User: The target is a Tat pathway signal sequence domain protein from Acetobacteraceae, possibly just one domain of it: MSRLPPLTGLAVALAVALGLNPAAAQQAQFCDGSLVANSAYTNLVPGARGGAQVEYHVLFQNRHAGGQRLGVRVLDITPIGKISFARVQPGFTLTAGSQAKLIMATIQIPSPGAGAPGPAQFLQALKLECRLL
The starting binder is a 121-residue nanobody: QVQLVESGGGLVQAGGSLRLSCAASGYNFTILSTGWFRQAPGKEREGVAAMNDFNGNTLYADSVKGRFTISRDKGKNTVYLQMDSLKPEDTATYYCAALVEGPTGWTSLQWGQGTQVTVSS

Modelled complex:
Amino acid sequence: MSRLPPLTGLAVALAVALGLNPAAAQQAQFCDGSLVANSAYTNLVPGARGGAQVEYHVLFQNRHAGGQRLGVRVLDITPIGKISFARVQPGFTLTAGSQAKLIMATIQIPSPGAGAPGPAQFLQALKLECRLL
Amino acid sequence: QVQLVESGGGLVQAGGSLRLSCAASGYNFTILSTGWFRQAPGKEREGVAAMNDFNGNTLYADSVKGRFTISRDKGKNTVYLQMDSLKPEDTATYYCAALVEGPTGWTSLQWGQGTQVTVSS
Repeated sequence: MSRLPPLTGLAVALAVALGLNPAAAQQAQFCDGSLVANSAYTNLVPGARGGAQVEYHVLFQNRHAGGQRLGVRVLDITPIGKISFARVQPGFTLTAGSQAKLIMATIQIPSPGAGAPGPAQFLQALKLECRLL
Repeated sequence: QVQLVESGGGLVQAGGSLRLSCAASGYNFTILSTGWFRQAPGKEREGVAAMNDFNGNTLYADSVKGRFTISRDKGKNTVYLQMDSLKPEDTATYYCAALVEGPTGWTSLQWGQGTQVTVSS
């Protein structure tokens, strides 16, 4: 019998499959680990107009094992419930080994107390497609 | 279930200073971002300053940049707006607002009731 309990291995594998790092800030993996979100956060955006906007920022890193450039396309953000995003980043490219901080989406919050996904839930809902360039 | 309470408003002469406070209270919450908004009579509400509470980054409207400073006391769940070199056009009701994350990871935008700032010439 291994000294490592099966539950420990299962818990780590489950966190990786969900794009979560058990020790970390909001992290996720995409494209079989070739693209990593190292952090995500939300910003409240001030402006001259009434209302409030929330931006979803993500720091991506290209960790493709073969050292190739990635083209990334945003396929969907569907499983976060009934939320209307005012703007969604359609895609980006990322050179090998580099990082980029991107505004992936913006939402308008129309009323006090209205809900929105947190950074971790946003990353879980984010569906991306990568291609080698 | 977070409540935001503004304080520190009042009447001040042009060129003077005021410090607004926004105290947050409640259970099982994390503040992700805090902002100050203002509304003068007959005008739309406008954003004045915002801070990302995780990393401390700040943003300001052009009309207040260099005069207003947003800051936070993490130990007291309180955000401040230091307003220097005040002008009559800064007269408004000032509201704080916060993005608040609950225990489920869902966020909401919470608003305070507002505090009046009046700048006389």
Where do they meet?

Advisor: The nanobody's CDRs and part of its framework cover the target strand around T42, N43 and L44 and the loop after it, while CDR3 also runs along target G115 to Q121. Numbering is sequential along each chain, not by an antibody scheme. Every structure, gain, loss and tie here is a computational estimate, not a measurement. Each mutant is compared with the baseline, the best design so far.

User: What is the predicted verdict on T107Y: a help, a hindrance or neither?

Advisor: A hindrance. In CDR3, T107 hydrogen-bonds to the backbone of target A116 through both its main chain and its side chain. The mutant has no reliable pose, so tyrosine may be too bulky here.

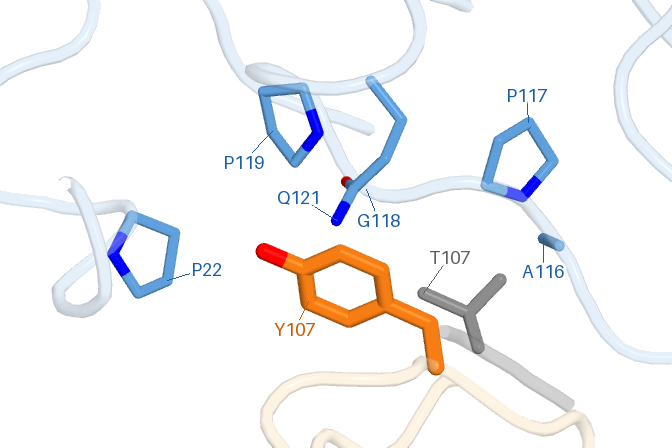
T107Y near target A116, P117 and G118, with the old side chain gray, the new one orange and the target blue. Dashes in these pictures mark polar contacts in a single prediction; the discussion ignores those that don't recur across predictions.

User: Is G35L predicted to bind worse than the baseline?

Advisor: No, about equally. G35 in CDR1 only grazes target L44, whereas leucine packs against L44 and P46. Binder L59 and L99 lose their respective contacts with those residues, so the packing seems mostly redistributed.

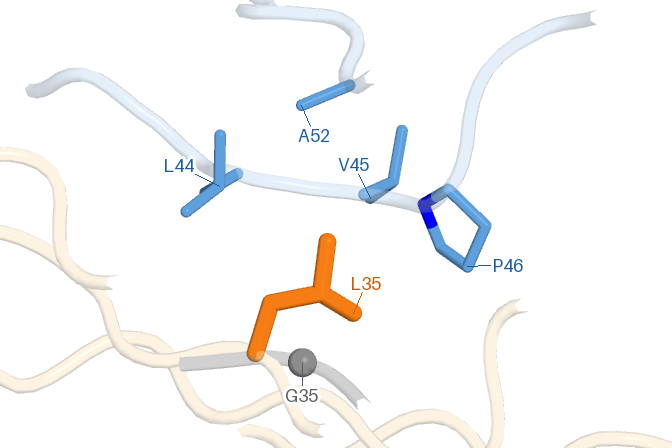
G35L beside target L44, V45 and P46.

User: Does T107I make it a weaker binder in the predictions?

Advisor: Stronger, in fact. Isoleucine gives up the hydroxyl's hydrogen bond but keeps the main-chain one to target A116, and it packs against A116, P117 and G118. This largely nonpolar stretch probably suits a branched hydrophobic side chain smaller than tyrosine. T107I joins the baseline.

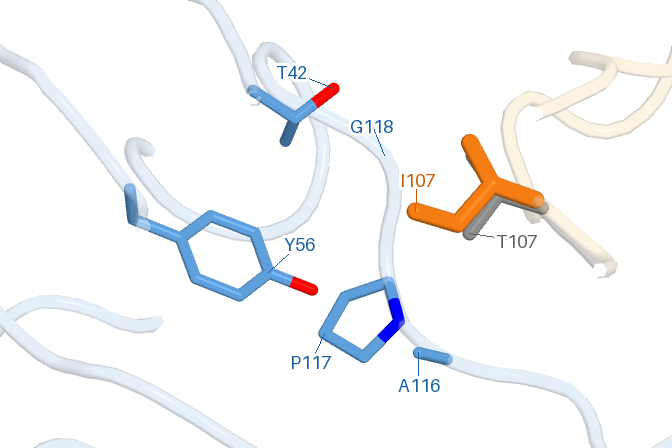
T107I alongside target A116, P117 and G118.

User: Is L109S expected to strengthen or weaken the complex?

Advisor: Weaken it. L109 in CDR3 rests against target A52 and forms a backbone hydrogen bond with G113. Serine loses both and merely brushes target I109 and S111 to A114. It is probably too small and polar for this spot.

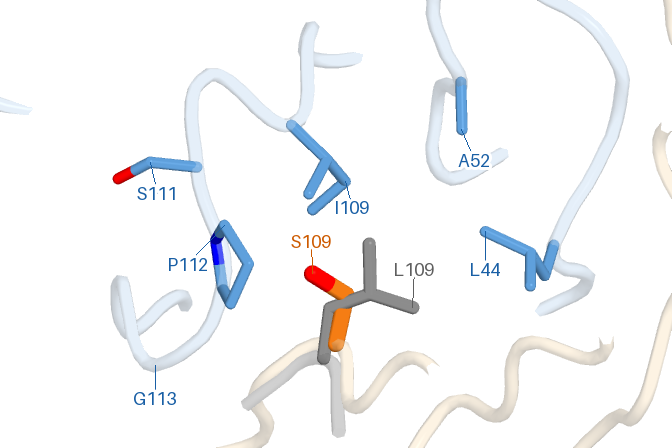
L109S near target A52, I109 and G113.

User: Say whether L109F raises predicted binding.

Advisor: It doesn't; it lowers it. Phenylalanine packs against target L44, A52 and I109, yet the bond to G113 disappears again, as does binder L32's contact with target P119. Leucine's shape may matter as much as its hydrophobicity.

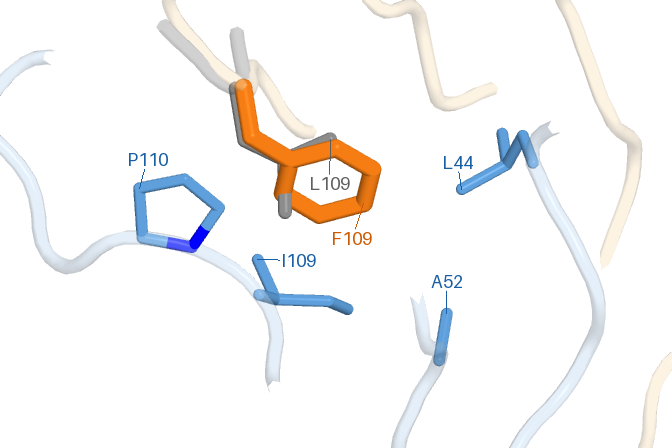
L109F among target L44, A52 and I109.

User: Is S33H computed to help, hinder or do neither?

Advisor: It hinders, badly. S33 in CDR1 hydrogen-bonds to the backbone of target L44, and with histidine no dependable pose emerges. The ring may not fit so close to the strand.

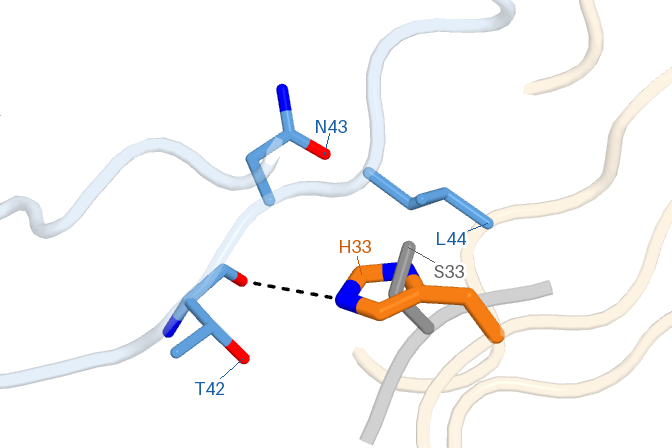
S33H next to target T42, N43 and L44.

User: Is the L99F mutant a worse binder than the baseline?

Advisor: Yes, it is predicted to be far worse. L99 in CDR3 sits against the hydrophobic target residues L44 and V54. With phenylalanine the binder cannot be placed with confidence, which hints at too little room for a ring.

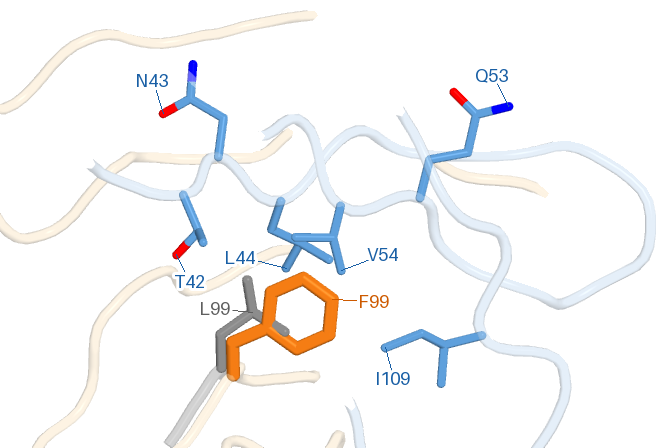
L99F near target L44 and V54.

User: And does L99Y make for a weaker binder?

Advisor: Yes, a much weaker one by prediction. Leucine's fit against target L44 and V54 again gives way to an uncertain pose. Both aromatics fare poorly, so bulk is a likelier cause than tyrosine's hydroxyl.

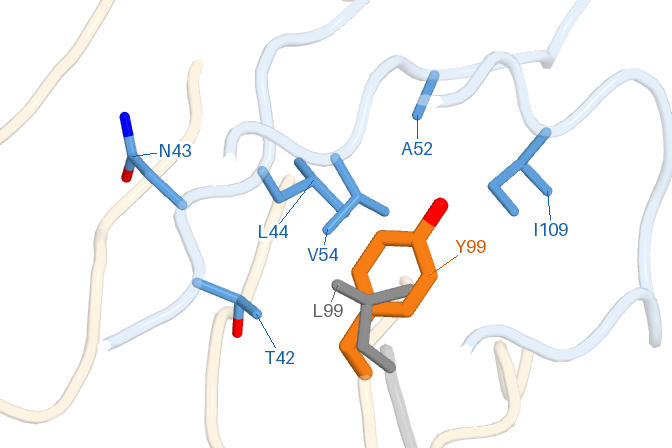
L99Y near target T42, L44 and V54.

User: Does A50V strengthen or weaken the modelled complex?

Advisor: It does neither. A50 in CDR2 touches target L44, and valine also reaches P46. Binder L59 loses P46, however, and binder G47 loses its backbone bonds to target G47 and A48, plausibly cancelling the gain.

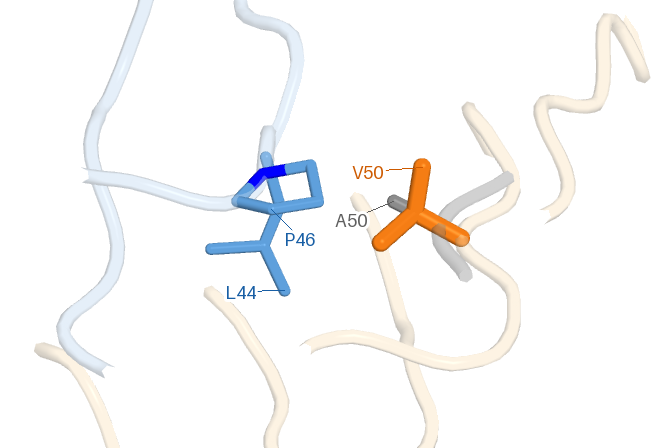
A50V beside target L44 and P46.

User: Say whether S33N is expected to raise binding.

Advisor: It is. Asparagine trades serine's bond to the target L44 backbone for hydrogen bonds to both the backbone and side chain of T42, and packs along T42 to L44. Its compact amide seems to match the strand better than serine or histidine, even though a few contacts elsewhere go, including binder N52's bond to target N43. The baseline now carries T107I and S33N.

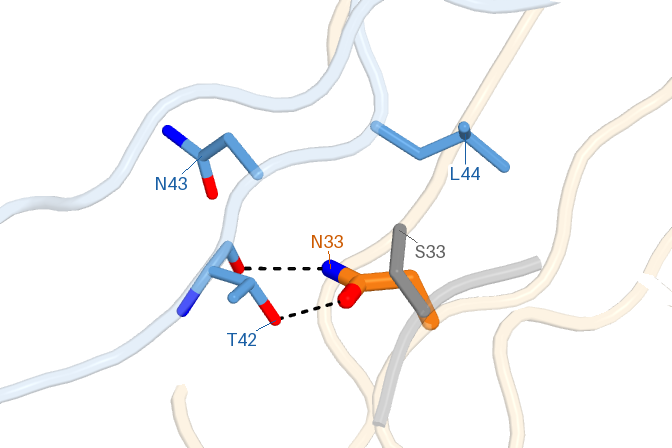
S33N against target T42, N43 and L44.

User: What is the verdict on T30R?

Advisor: Neither help nor hindrance, in the predictions. At this CDR1 position, neither threonine nor arginine makes lasting contact with the target, so the new charge has no apparent partner.

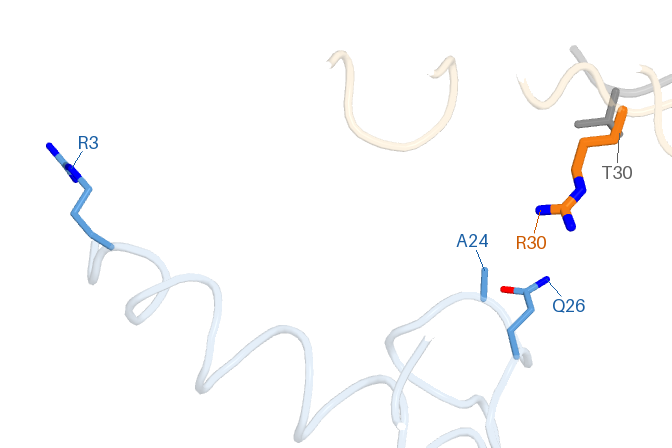
T30R with target R3, A24 and Q26.

User: Is G105I predicted to bind worse than the baseline?

Advisor: Yes, worse. G105 in CDR3 makes a backbone hydrogen bond with target G118. Isoleucine loses it and leans on target Q121, while binder T104 loses its bond to Q121 and W106 its contact with target I83. A side chain here seems to disturb its neighbours.

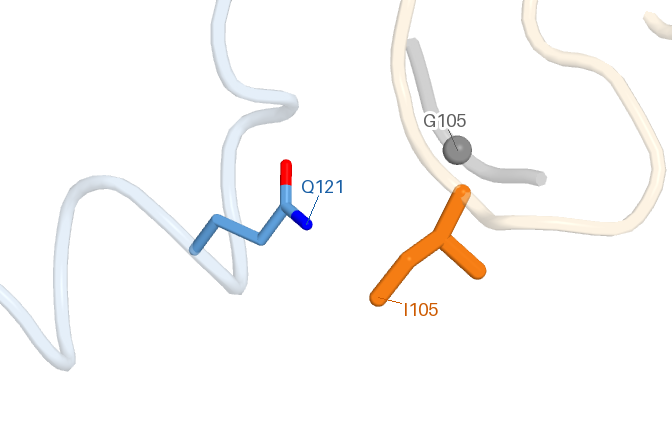
G105I beside target Q121.

User: Does G35K make this a weaker binder?

Advisor: Yes, far weaker, as computed. Where glycine scarcely reaches target L44, lysine packs on it and hydrogen-bonds to its backbone and to N43. But the pose shifts, and binder N33 loses its hold on target T42. Since leucine is tolerated here, lysine's length or charge is the likely trouble.

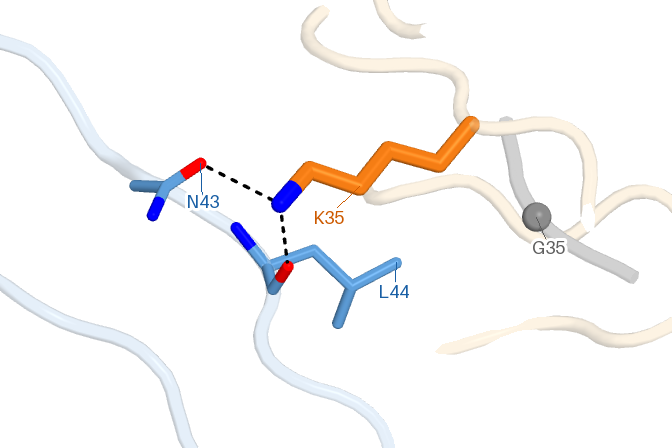
G35K beside target N43 and L44.

User: Does G105T strengthen or weaken the predicted complex?

Advisor: It weakens it. Threonine keeps glycine's bond to target G118 and adds packing and a hydrogen bond with Q121. As with isoleucine, though, binder T104 loses its own bond to Q121. That shared loss may matter, or the loop may need glycine's backbone freedom.

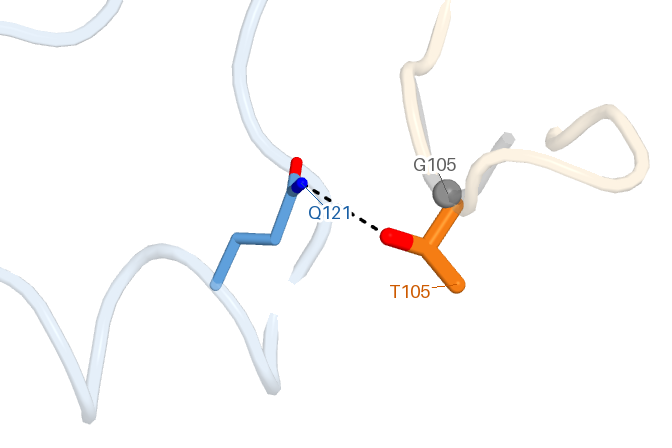
G105T beside target Q121.

User: Say whether F54Y raises binding.

Advisor: It doesn't; predicted binding is flat. F54 in CDR2 skims target L4, P5 and P6, while tyrosine rests on A24, and binder N52 regains its bond to target N43. These contacts don't explain the lack of a gain.

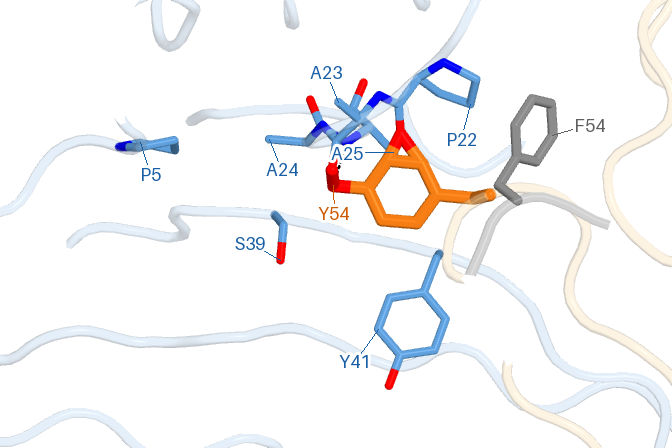
F54Y near target P5, A24 and Y41.

User: Is G102R a help, a hindrance or neither?

Advisor: Neither, by prediction. This CDR3 position has no persistent target contact as glycine or as arginine, which probably explains the tie.

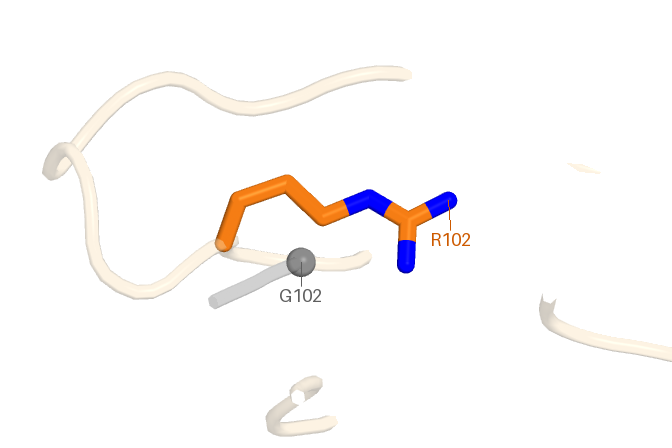
G102R, with no target residue close enough to draw.

User: Which design is best overall?

Advisor: The one with the substitutions S33N and T107I, predicted to bind far better than the start, with moderate confidence in its interface: QVQLVESGGGLVQAGGSLRLSCAASGYNFTILNTGWFRQAPGKEREGVAAMNDFNGNTLYADSVKGRFTISRDKGKNTVYLQMDSLKPEDTATYYCAALVEGPTGWISLQWGQGTQVTVSS

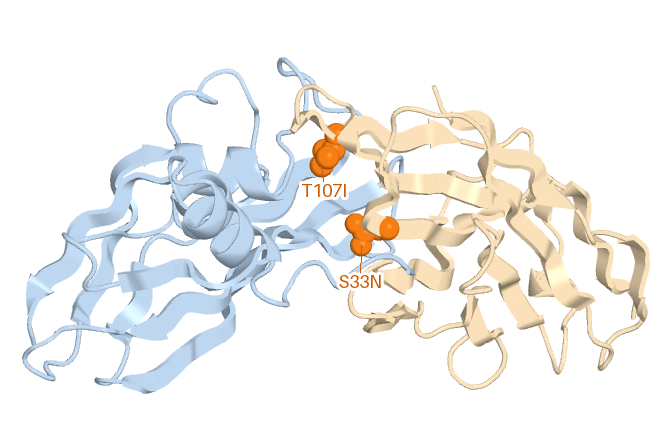
The final complex, with the target pale blue, the binder pale orange and the side chains that differ from the start as orange spheres.

User: What does this target want from a binder?

Advisor: The predictions favor a close fit along two stretches. At the target's T42 to L44 strand, they favor asparagine at binder position 33 for hydrogen bonding, with leucines at 99 and 109 covering the neighbouring hydrophobic surface of target L44, V54 and I109. Along target G115 to Q121, they favor glycine at binder 105 and isoleucine at 107, both making backbone hydrogen bonds. Between them, binder W106 packs widely, though no mutant tests it.

They disfavor aromatic rings at binder 33, 99, 107 and 109, serine at 109, lysine at 35, and isoleucine or threonine at 105. The substitutions at 30, 50, 54 and 102, like leucine at 35, make little difference. Added contacts often come at the expense of existing ones, so a new side chain has to be judged along with its neighbours.